# Designing a minibinder for Daphnia glutathione transferase

Target, glutathione transferase from Daphnia: MSTRRRNEYKLHYFNMKGRGELARLIMAYAKVPYEDIRYGMTDWPQQKAKMPNGQVPVLEWKGQFLTESLAIARFLARRHNLAGTDDWQWAKIDAVNDHIGNTFNDVRPVFYAGDDEEKKKEAIDNFFKNSVDPLLKSLDKHLEDNGADYIIGNQCTLADLALFNFYDFITGAFGADRVPKCQHVAALHARIGQVPAIAAWMEKRPVTSM

Starting minibinder: MTDDERIREALDTAFFFQGAGDSKENLREFLDRVERRFERRLREGKTSEETVEKVRRVIRELRKELD

Predicted starting complex, target first:
């Protein structure tokens, strides 16, 4: 009677969403069992030497390690039917994912501002003006112009999960009022959030600020 | 989530984002810097004694885990 599913993957990351959460969302959406390994600051020093390049996230599959958060996301997407229906769709999905990843990286000056409230406010304004707004408005126009439910093609792909993850991050970190009014992007975020496997993951995942 | 748990999570995030390094020695140095920062903020009137006591408590527990 037991349908014990062996975990196909182990994901090694910190106890935060950060650069590990997209992989978690992909595996949740695809209903792929995995071990969600989360290191805190007192655990990590002993584990760092065991990781390729001393860095996480690392996906472990069949005893082998894959590094780089975006490479992990591409690998999972291609294995689990989130990579579109042909090479051209895949190229466009990959480009959207890269754009979102680069936009995530642009948040760093906000955290480097430390306690300087003027500097932090300026960094937040710059992050939205230069990175978030152009990305979201471009995706919103794309969805509107094509009457599309998904960024690429007719089904959920890595692009949609990457957008969901990013939108969730910026609304959580900066408040919904800060996010530009992009009704089609917001609707896509809501649709992905209502997928039962995603909703279940969002409810059970550890609560973290980032 | 308790205040202590939230502070610990915030320190985890700051440690990993701000690049203090990843050794026990670097973590000890990071905790020392955070403690000095909050003590300075208290002297400057930018935080409360209650907040600083919570931070000190969390740092004390983290130091014990490193020993």
């Amino acid at each position: 009677m037991s349908t014990r599913r062996r975990n196909e993957y182990k994901l090694h990351y910190f106890n935060m969403k950060g650069r590990g959460e997209l992989a978690r969302l992909i595996m949740a959406y695809a209903k792929v069992p995995y071990e969600d390994i989360r290191y805190g600051m007192t655990d990590w020093p002993q584990q760092k030497a065991k990781m390729p390049n001393g860095q996480v996230p690392v996906l472990e599959w069949k005893g082998q390690f894959l590094t780089e958060s975006l490479a992990i996301a591409r690998f999972l997407a291609r294995r689990h039917n989130l990579a579109g229906t042909d090479d051209w769709q895949w190229a466009k999905i990959d480009a959207v994912n890269d754009h979102i990843g680069n936009t995530f990286n642009d948040v760093r000056p906000v955290f480097y501002a430390g306690d300087d409230e003027e500097k932090k406010k300026e960094a937040i304004d710059n992050f939205f003006k230069n990175s978030v707004d152009p990305l979201l408005k471009s995706l919103d126009k794309h969805l509107e112009d094509n009457g599309a439910d998904y960024i690429i093609g007719n089904q959920c792909t890595l692009a949609d999960l990457a957008l969901f993850n990013f939108y969730d991050f910026i609304t959580g970190a900066f408040g919904a009022d800060r996010v530009p009014k992009c009704q089609h992007v917001a609707a896509l975020h809501a649709r992905i959030g209502q997928v039962p496997a995603i909703a279940a993951w969002m409810e059970k995942r550890p609560v973290t600020s980032m | 989530m308790t205040d202590d748990e939230r502070i610990r999570e915030a320190l985890d995030t700051a440690f990993f984002f701000q690049g203090a390094g990843d050794s026990k020695e670097n973590l000890r140095e990071f905790l020392d810097r955070v403690e000095r920062r909050f003590e300075r903020r208290l002297r400057e009137g930018k935080t409360s004694e209650e907040t600083v006591e919570k931070v000190r408590r969390v740092i004390r527990e983290l130091r014990k885990e490193l020993d």

All structures and effects on binding described here are computed predictions, presumably reasonable but not measured.

## The binder's N-terminus and helix 1

What does M1V do at the very start of the binder?

Predicted binding is unchanged, and the starting design remains the current lead. Binder M1 rests against target V207, whereas the shorter valine finds no lasting partner. Elsewhere, binder R8 gains a hydrogen bond to target T42.

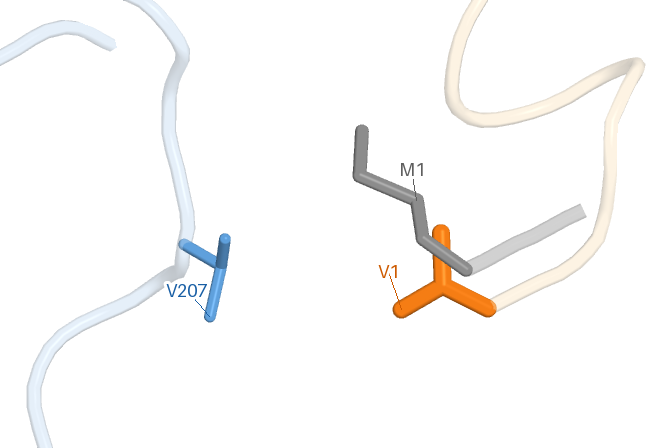
M1V near target V207, with the old side chain in gray, the new one in orange and the target in blue. Throughout, dashed lines are the polar contacts of just the one model drawn; the text follows the consensus of the predictions, so the two can differ.

How does E9N fare in helix 1 of the starting design?

It ranks about the same and is not kept. Binder E9 lies against target T208 and S209 and hydrogen-bonds to S209, including its backbone. The shorter, neutral asparagine still touches T208 and bonds to the backbone of target N15 and S209, so one polar arrangement seems to stand in for another.

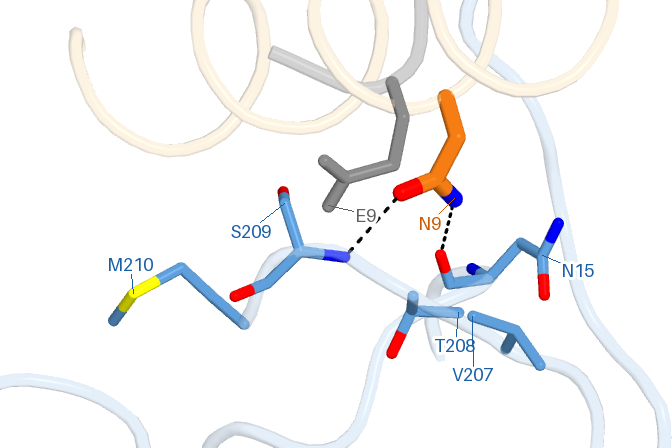
E9N beside target N15, T208 and S209.

Does M1L change anything at the N-terminus?

It makes no appreciable difference to the ranking. Leucine is hydrophobic like methionine, but only grazes target V207. Since both valine and leucine loosen this contact without penalty, it probably contributes little.

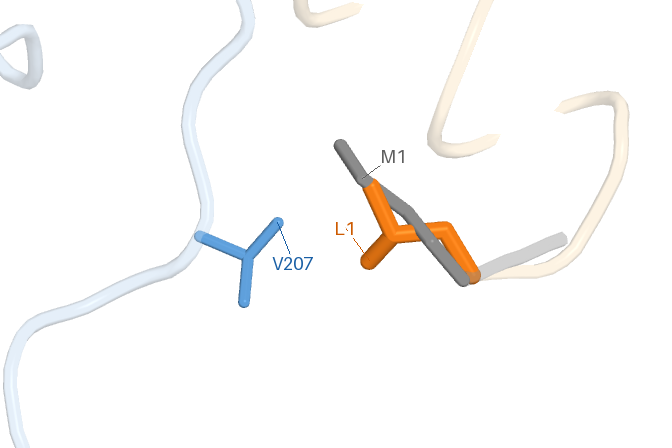
M1L next to target V207.

What comes of lengthening an acidic side chain with D12E?

The edit is computed to be neutral, so D12 stays. Both residues touch target M41 and hydrogen-bond to its backbone. Glutamate also reaches target G40, and binder F30 comes against M41, but the added contacts bring no predicted benefit.

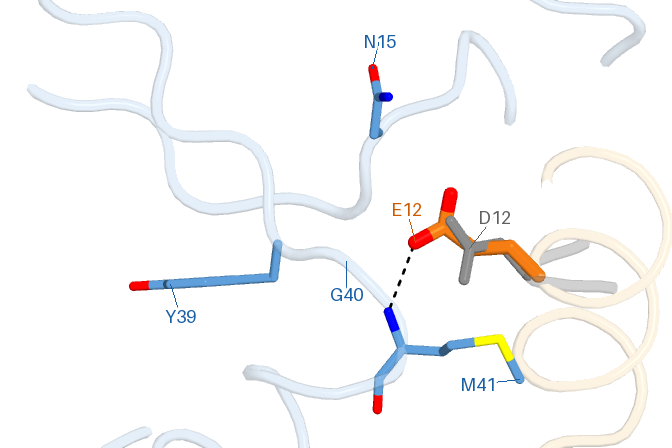
D12E beside target G40 and M41.

What happens when F17N exchanges an aromatic ring for a small amide?

Predicted binding is improved, and this variant becomes the current lead. Binder F17 lies against target M16 and M210, while N17 meets target F111 instead. Binder F16 now reaches target M16, binder R37 settles against target D115, and binder R8 hydrogen-bonds to target T42. Removing the ring may let the rest of the interface seat more closely.

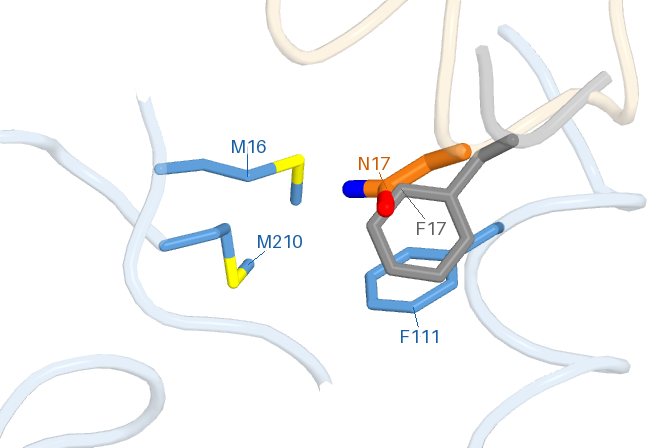
F17N among target M16, F111 and M210.

## The surface around target M41

How does the binder's loop after helix 1 respond to S23Y?

The variant ranks far worse than the current lead. Binder S23 only brushes target P45, and with tyrosine there the binder can no longer be placed reliably. A large ring may not fit this turn, though there are no dependable new contacts to confirm that.

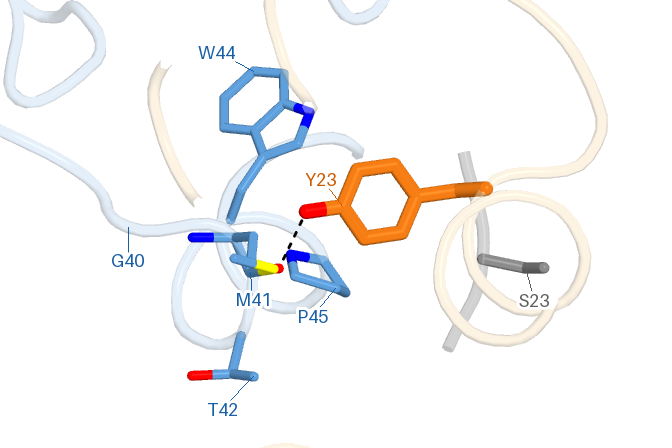
S23Y near target W44 and P45.

What is the effect of enlarging a helix 1 ring with F16W?

It is predicted to impair binding. Binder F16 nestles among target F14, M16, G40, M41 and W44, a largely aromatic and sulfur-containing patch well suited to a nonpolar ring. Tryptophan keeps these partners except G40, which suggests that its larger shape fits less snugly.

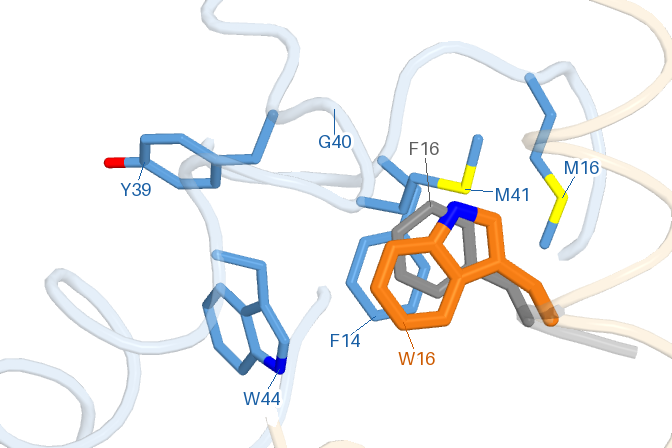
F16W among target F14, M16, G40, M41 and W44.

Where does L62R, in helix 3, rank?

It is far inferior by the score. Binder L62 makes a hydrophobic contact with target M41, and the arginine variant has no trustworthy bound arrangement. A charge is plausibly costly beside methionine, and it might also disturb the packing of the binder's own helices.

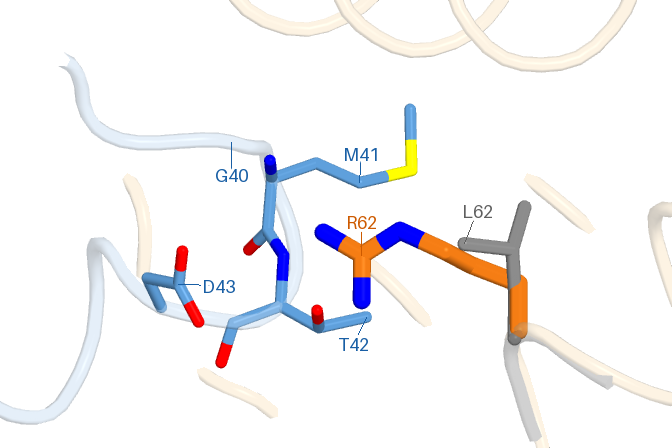
L62R laid onto the earlier design's pose, near target M41 and T42.

What follows from R8N in helix 1?

Predicted binding is sharply reduced. In the current lead, binder R8 hydrogen-bonds to target T42; with asparagine, the binder's position becomes uncertain. Arginine's reach, charge or stronger preference for helices could matter, as the hydrogen bond alone hardly explains so large an effect.

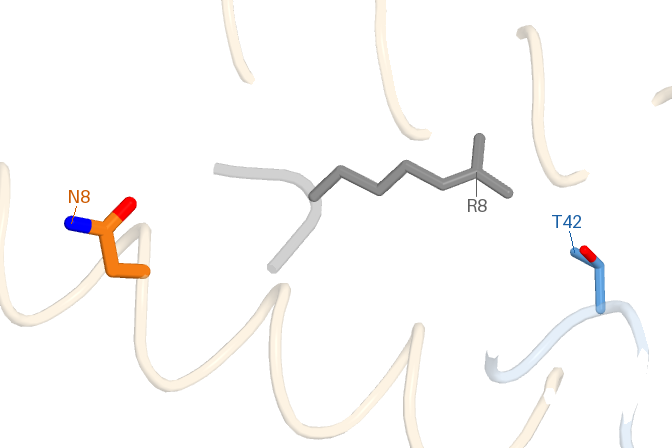
R8N laid onto the earlier design's pose, beside target T42.

How does a small, branched side chain do in F16T?

The edit is computed to be unfavorable. Phenylalanine spans target F14, M16, G40, M41 and W44, whereas the threonine variant yields no reliable placement. Threonine is probably too short and too polar to cover this patch.

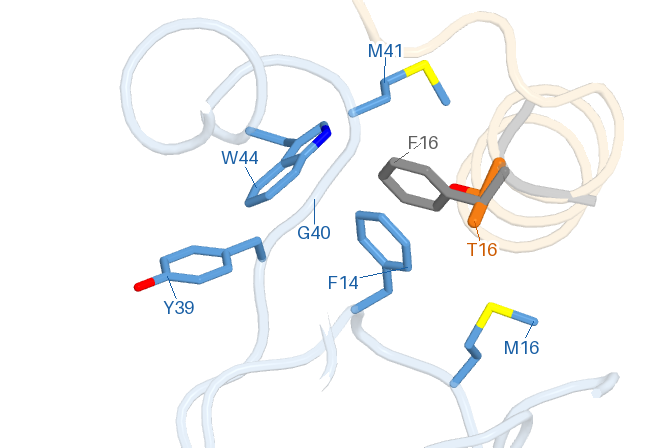
F16T facing target F14, M16, G40, M41 and W44.

And what of an aliphatic side chain at the same position, F16L?

It ranks worse, so the current lead keeps F16. Leucine touches the same target residues as phenylalanine, and binder L11 gains a contact with target M41. However, the hydrogen bonds from binder R8 to target T42 and from binder T13 to target S209 disappear, as does the contact of binder N17 with target F111. The ring's shape may help position the whole helix.

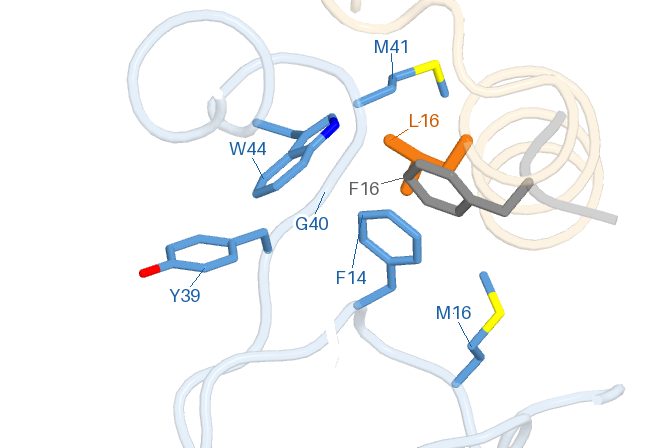
F16L among target F14, M16, G40, M41 and W44.

## The target loop around S209

What does E9N do in the current lead, which carries F17N?

Here it is predicted to improve binding, and the current lead becomes E9N+F17N. The contacts of binder E9 with target T208 and S209, hydrogen bonds included, give way to light touches on target N15, V207 and S209. Binder M1 also comes to rest on V207. These contacts do not readily explain the gain. Still, the same edit is neutral in the starting design, so its predicted value depends on F17N.

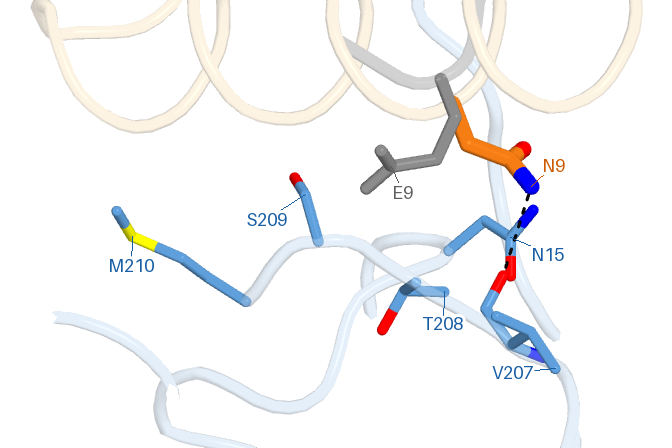
E9N near target N15, V207 and S209.

## Helices 1 and 2 against target M41

How does shortening a helix 2 side chain with L27V affect the design?

The variant ranks far better, making E9N+F17N+L27V the current lead. Binder L27 leans on target M41 and T42, while valine touches only M41. Binder D22 gains a hydrogen bond to target W44 and a salt bridge to target K48, and binder N9 bonds to target N15. Binder R8 loses its bond to T42, and binder D12 its packing against M41. The smaller hydrophobic residue may let the nearby binder loop draw closer to the target.

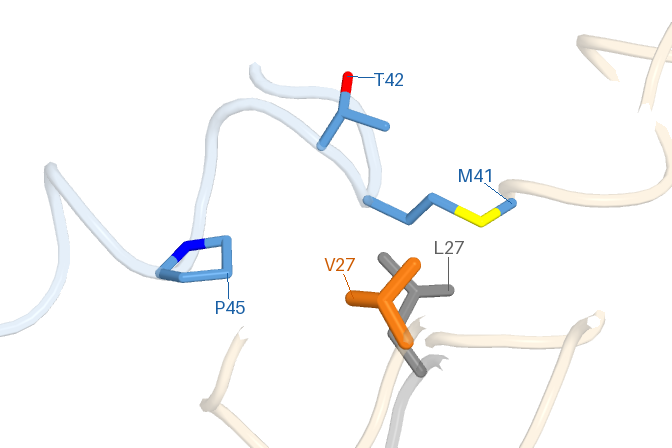
L27V beside target M41, T42 and P45.

What results from placing a ring in helix 1 with L11Y?

It is computed to be strongly unfavorable. Binder L11 scarcely reaches target M41. Tyrosine makes fuller contact, but the binder shifts on the target and binder L31 loses its own contact with M41. The ring seems to gain its place at the expense of the wider fit.

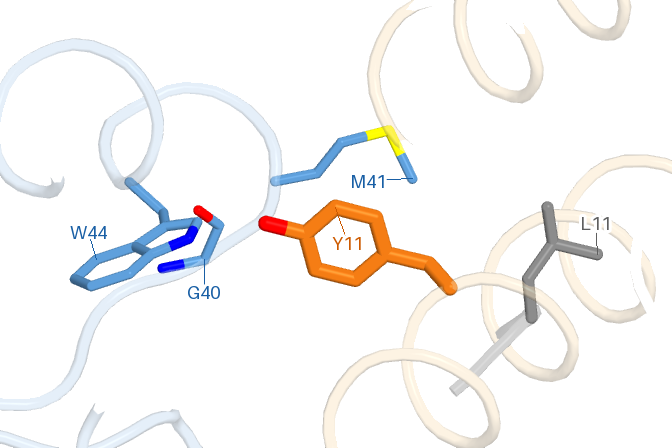
L11Y near target G40, M41 and W44, with the old binder laid onto the new pose.

Does the hydroxyl added by F16Y matter?

Yes, predicted binding is greatly reduced. Tyrosine keeps target F14, M16 and G40 and hydrogen-bonds to the backbone of target Y39 and M41, but gives up phenylalanine's packing against M41 and W44. Binder N9 and D12 also change partners. The new bonds apparently fail to repay the lost nonpolar contact and the cost of taking a hydroxyl out of water.

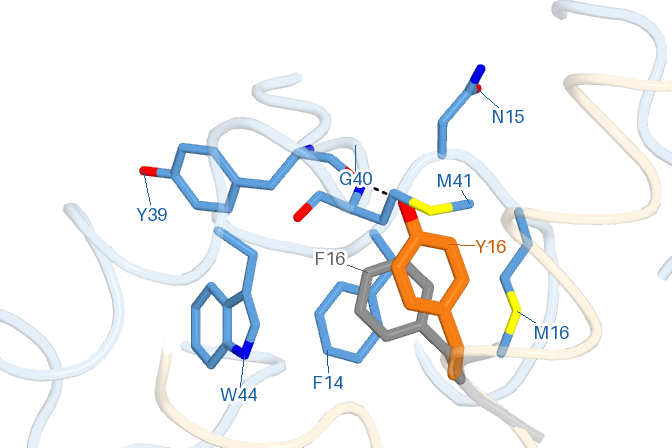
F16Y among target F14, M16, Y39, G40, M41 and W44.

## Contacts with target D115, P45 and K48

How does R37K compare with the current lead?

The two are level by the score, and R37 is retained. From helix 2, either side chain lies against target D115 and forms a salt bridge with it. A positive charge on a long side chain appears to be enough here.

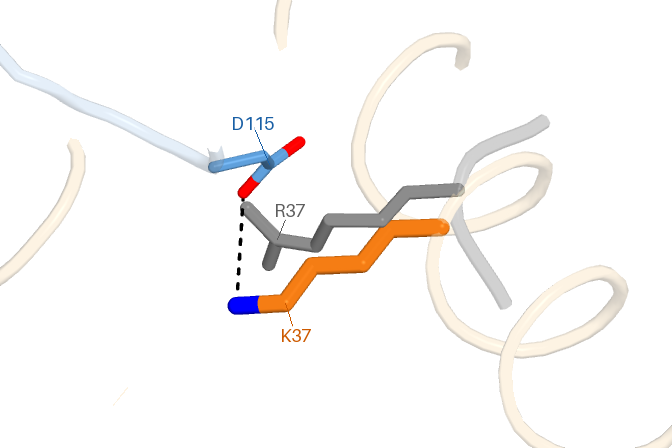
R37K opposite target D115.

What does S23T do in the binder's loop?

Predicted binding is essentially unchanged, so S23 stays. Threonine, like serine, just skims target P45. Binder N9 gains a contact with target T208, while binder F16 loses target M16 and binder D22 loses its hydrogen bond to target W44. Taken with S23Y, this suggests that the position accepts small side chains but not a bulky ring.

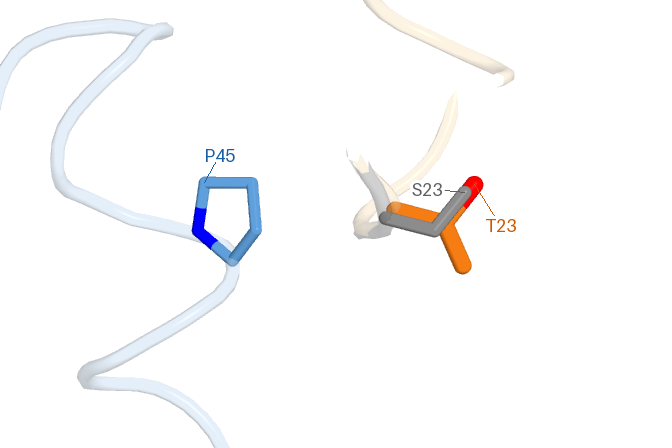
S23T next to target P45.

How does the neighboring edit D22Y turn out?

It is inferior by the score and is not kept. Binder D22 hydrogen-bonds to target W44 and lies against target K48, forming a salt bridge. Tyrosine trades these for packing against target F14 and W44, and binder F16 loses touch with target M16. The carboxylate seems a better match, since it can both accept a hydrogen bond from tryptophan and pair with lysine.

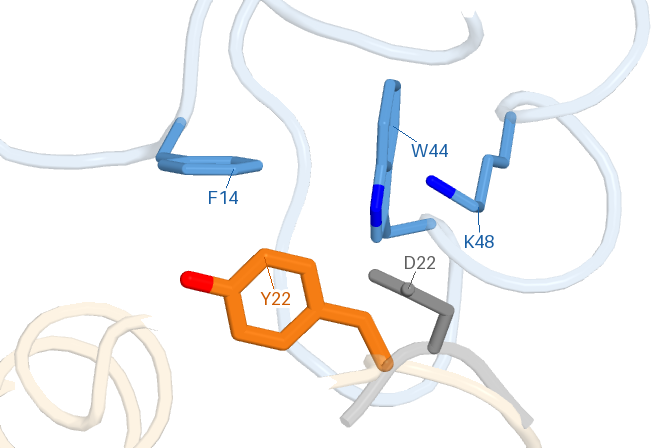
D22Y among target F14, W44 and K48.

## The interface as a whole

The best design overall is E9N+F17N+L27V, which ranks far better than the start and has a confidently predicted interface.

Its sequence: MTDDERIRNALDTAFFNQGAGDSKENVREFLDRVERRFERRLREGKTSEETVEKVRRVIRELRKELD

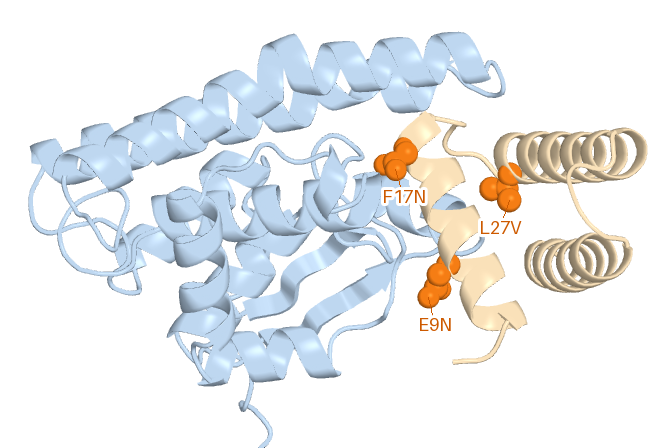
The final complex, with the target in pale blue, the binder in pale orange and side chains that differ from the start as orange spheres.

The predictions favor a closely fitted hydrophobic center. Binder F16 fills the patch formed by target F14, M16, G40, M41 and W44, and phenylalanine outranks tryptophan, tyrosine, leucine and threonine there. Binder F15, V27, F30, L31 and L62 surround target M41, with valine much preferred to leucine at position 27.

Around that center, the predictions favor matched polar side chains. These include aspartate at binder position 22 for target W44 and K48, and either arginine or lysine at 37 for target D115. Asparagine is preferred at 17, beside target F111, and once it is present, also at 9, beside target N15 and V207. Binder T13, K24, R40, E65 and L66 also contact the target, but their preferences are untested.

The edits to avoid are bulky rings at binder positions 11, 22 and 23, arginine at 62, and asparagine in place of R8. Added contacts alone are a poor guide on this target: every edit that improves predicted binding here makes a side chain smaller, plausibly helping the rest of the interface to fit.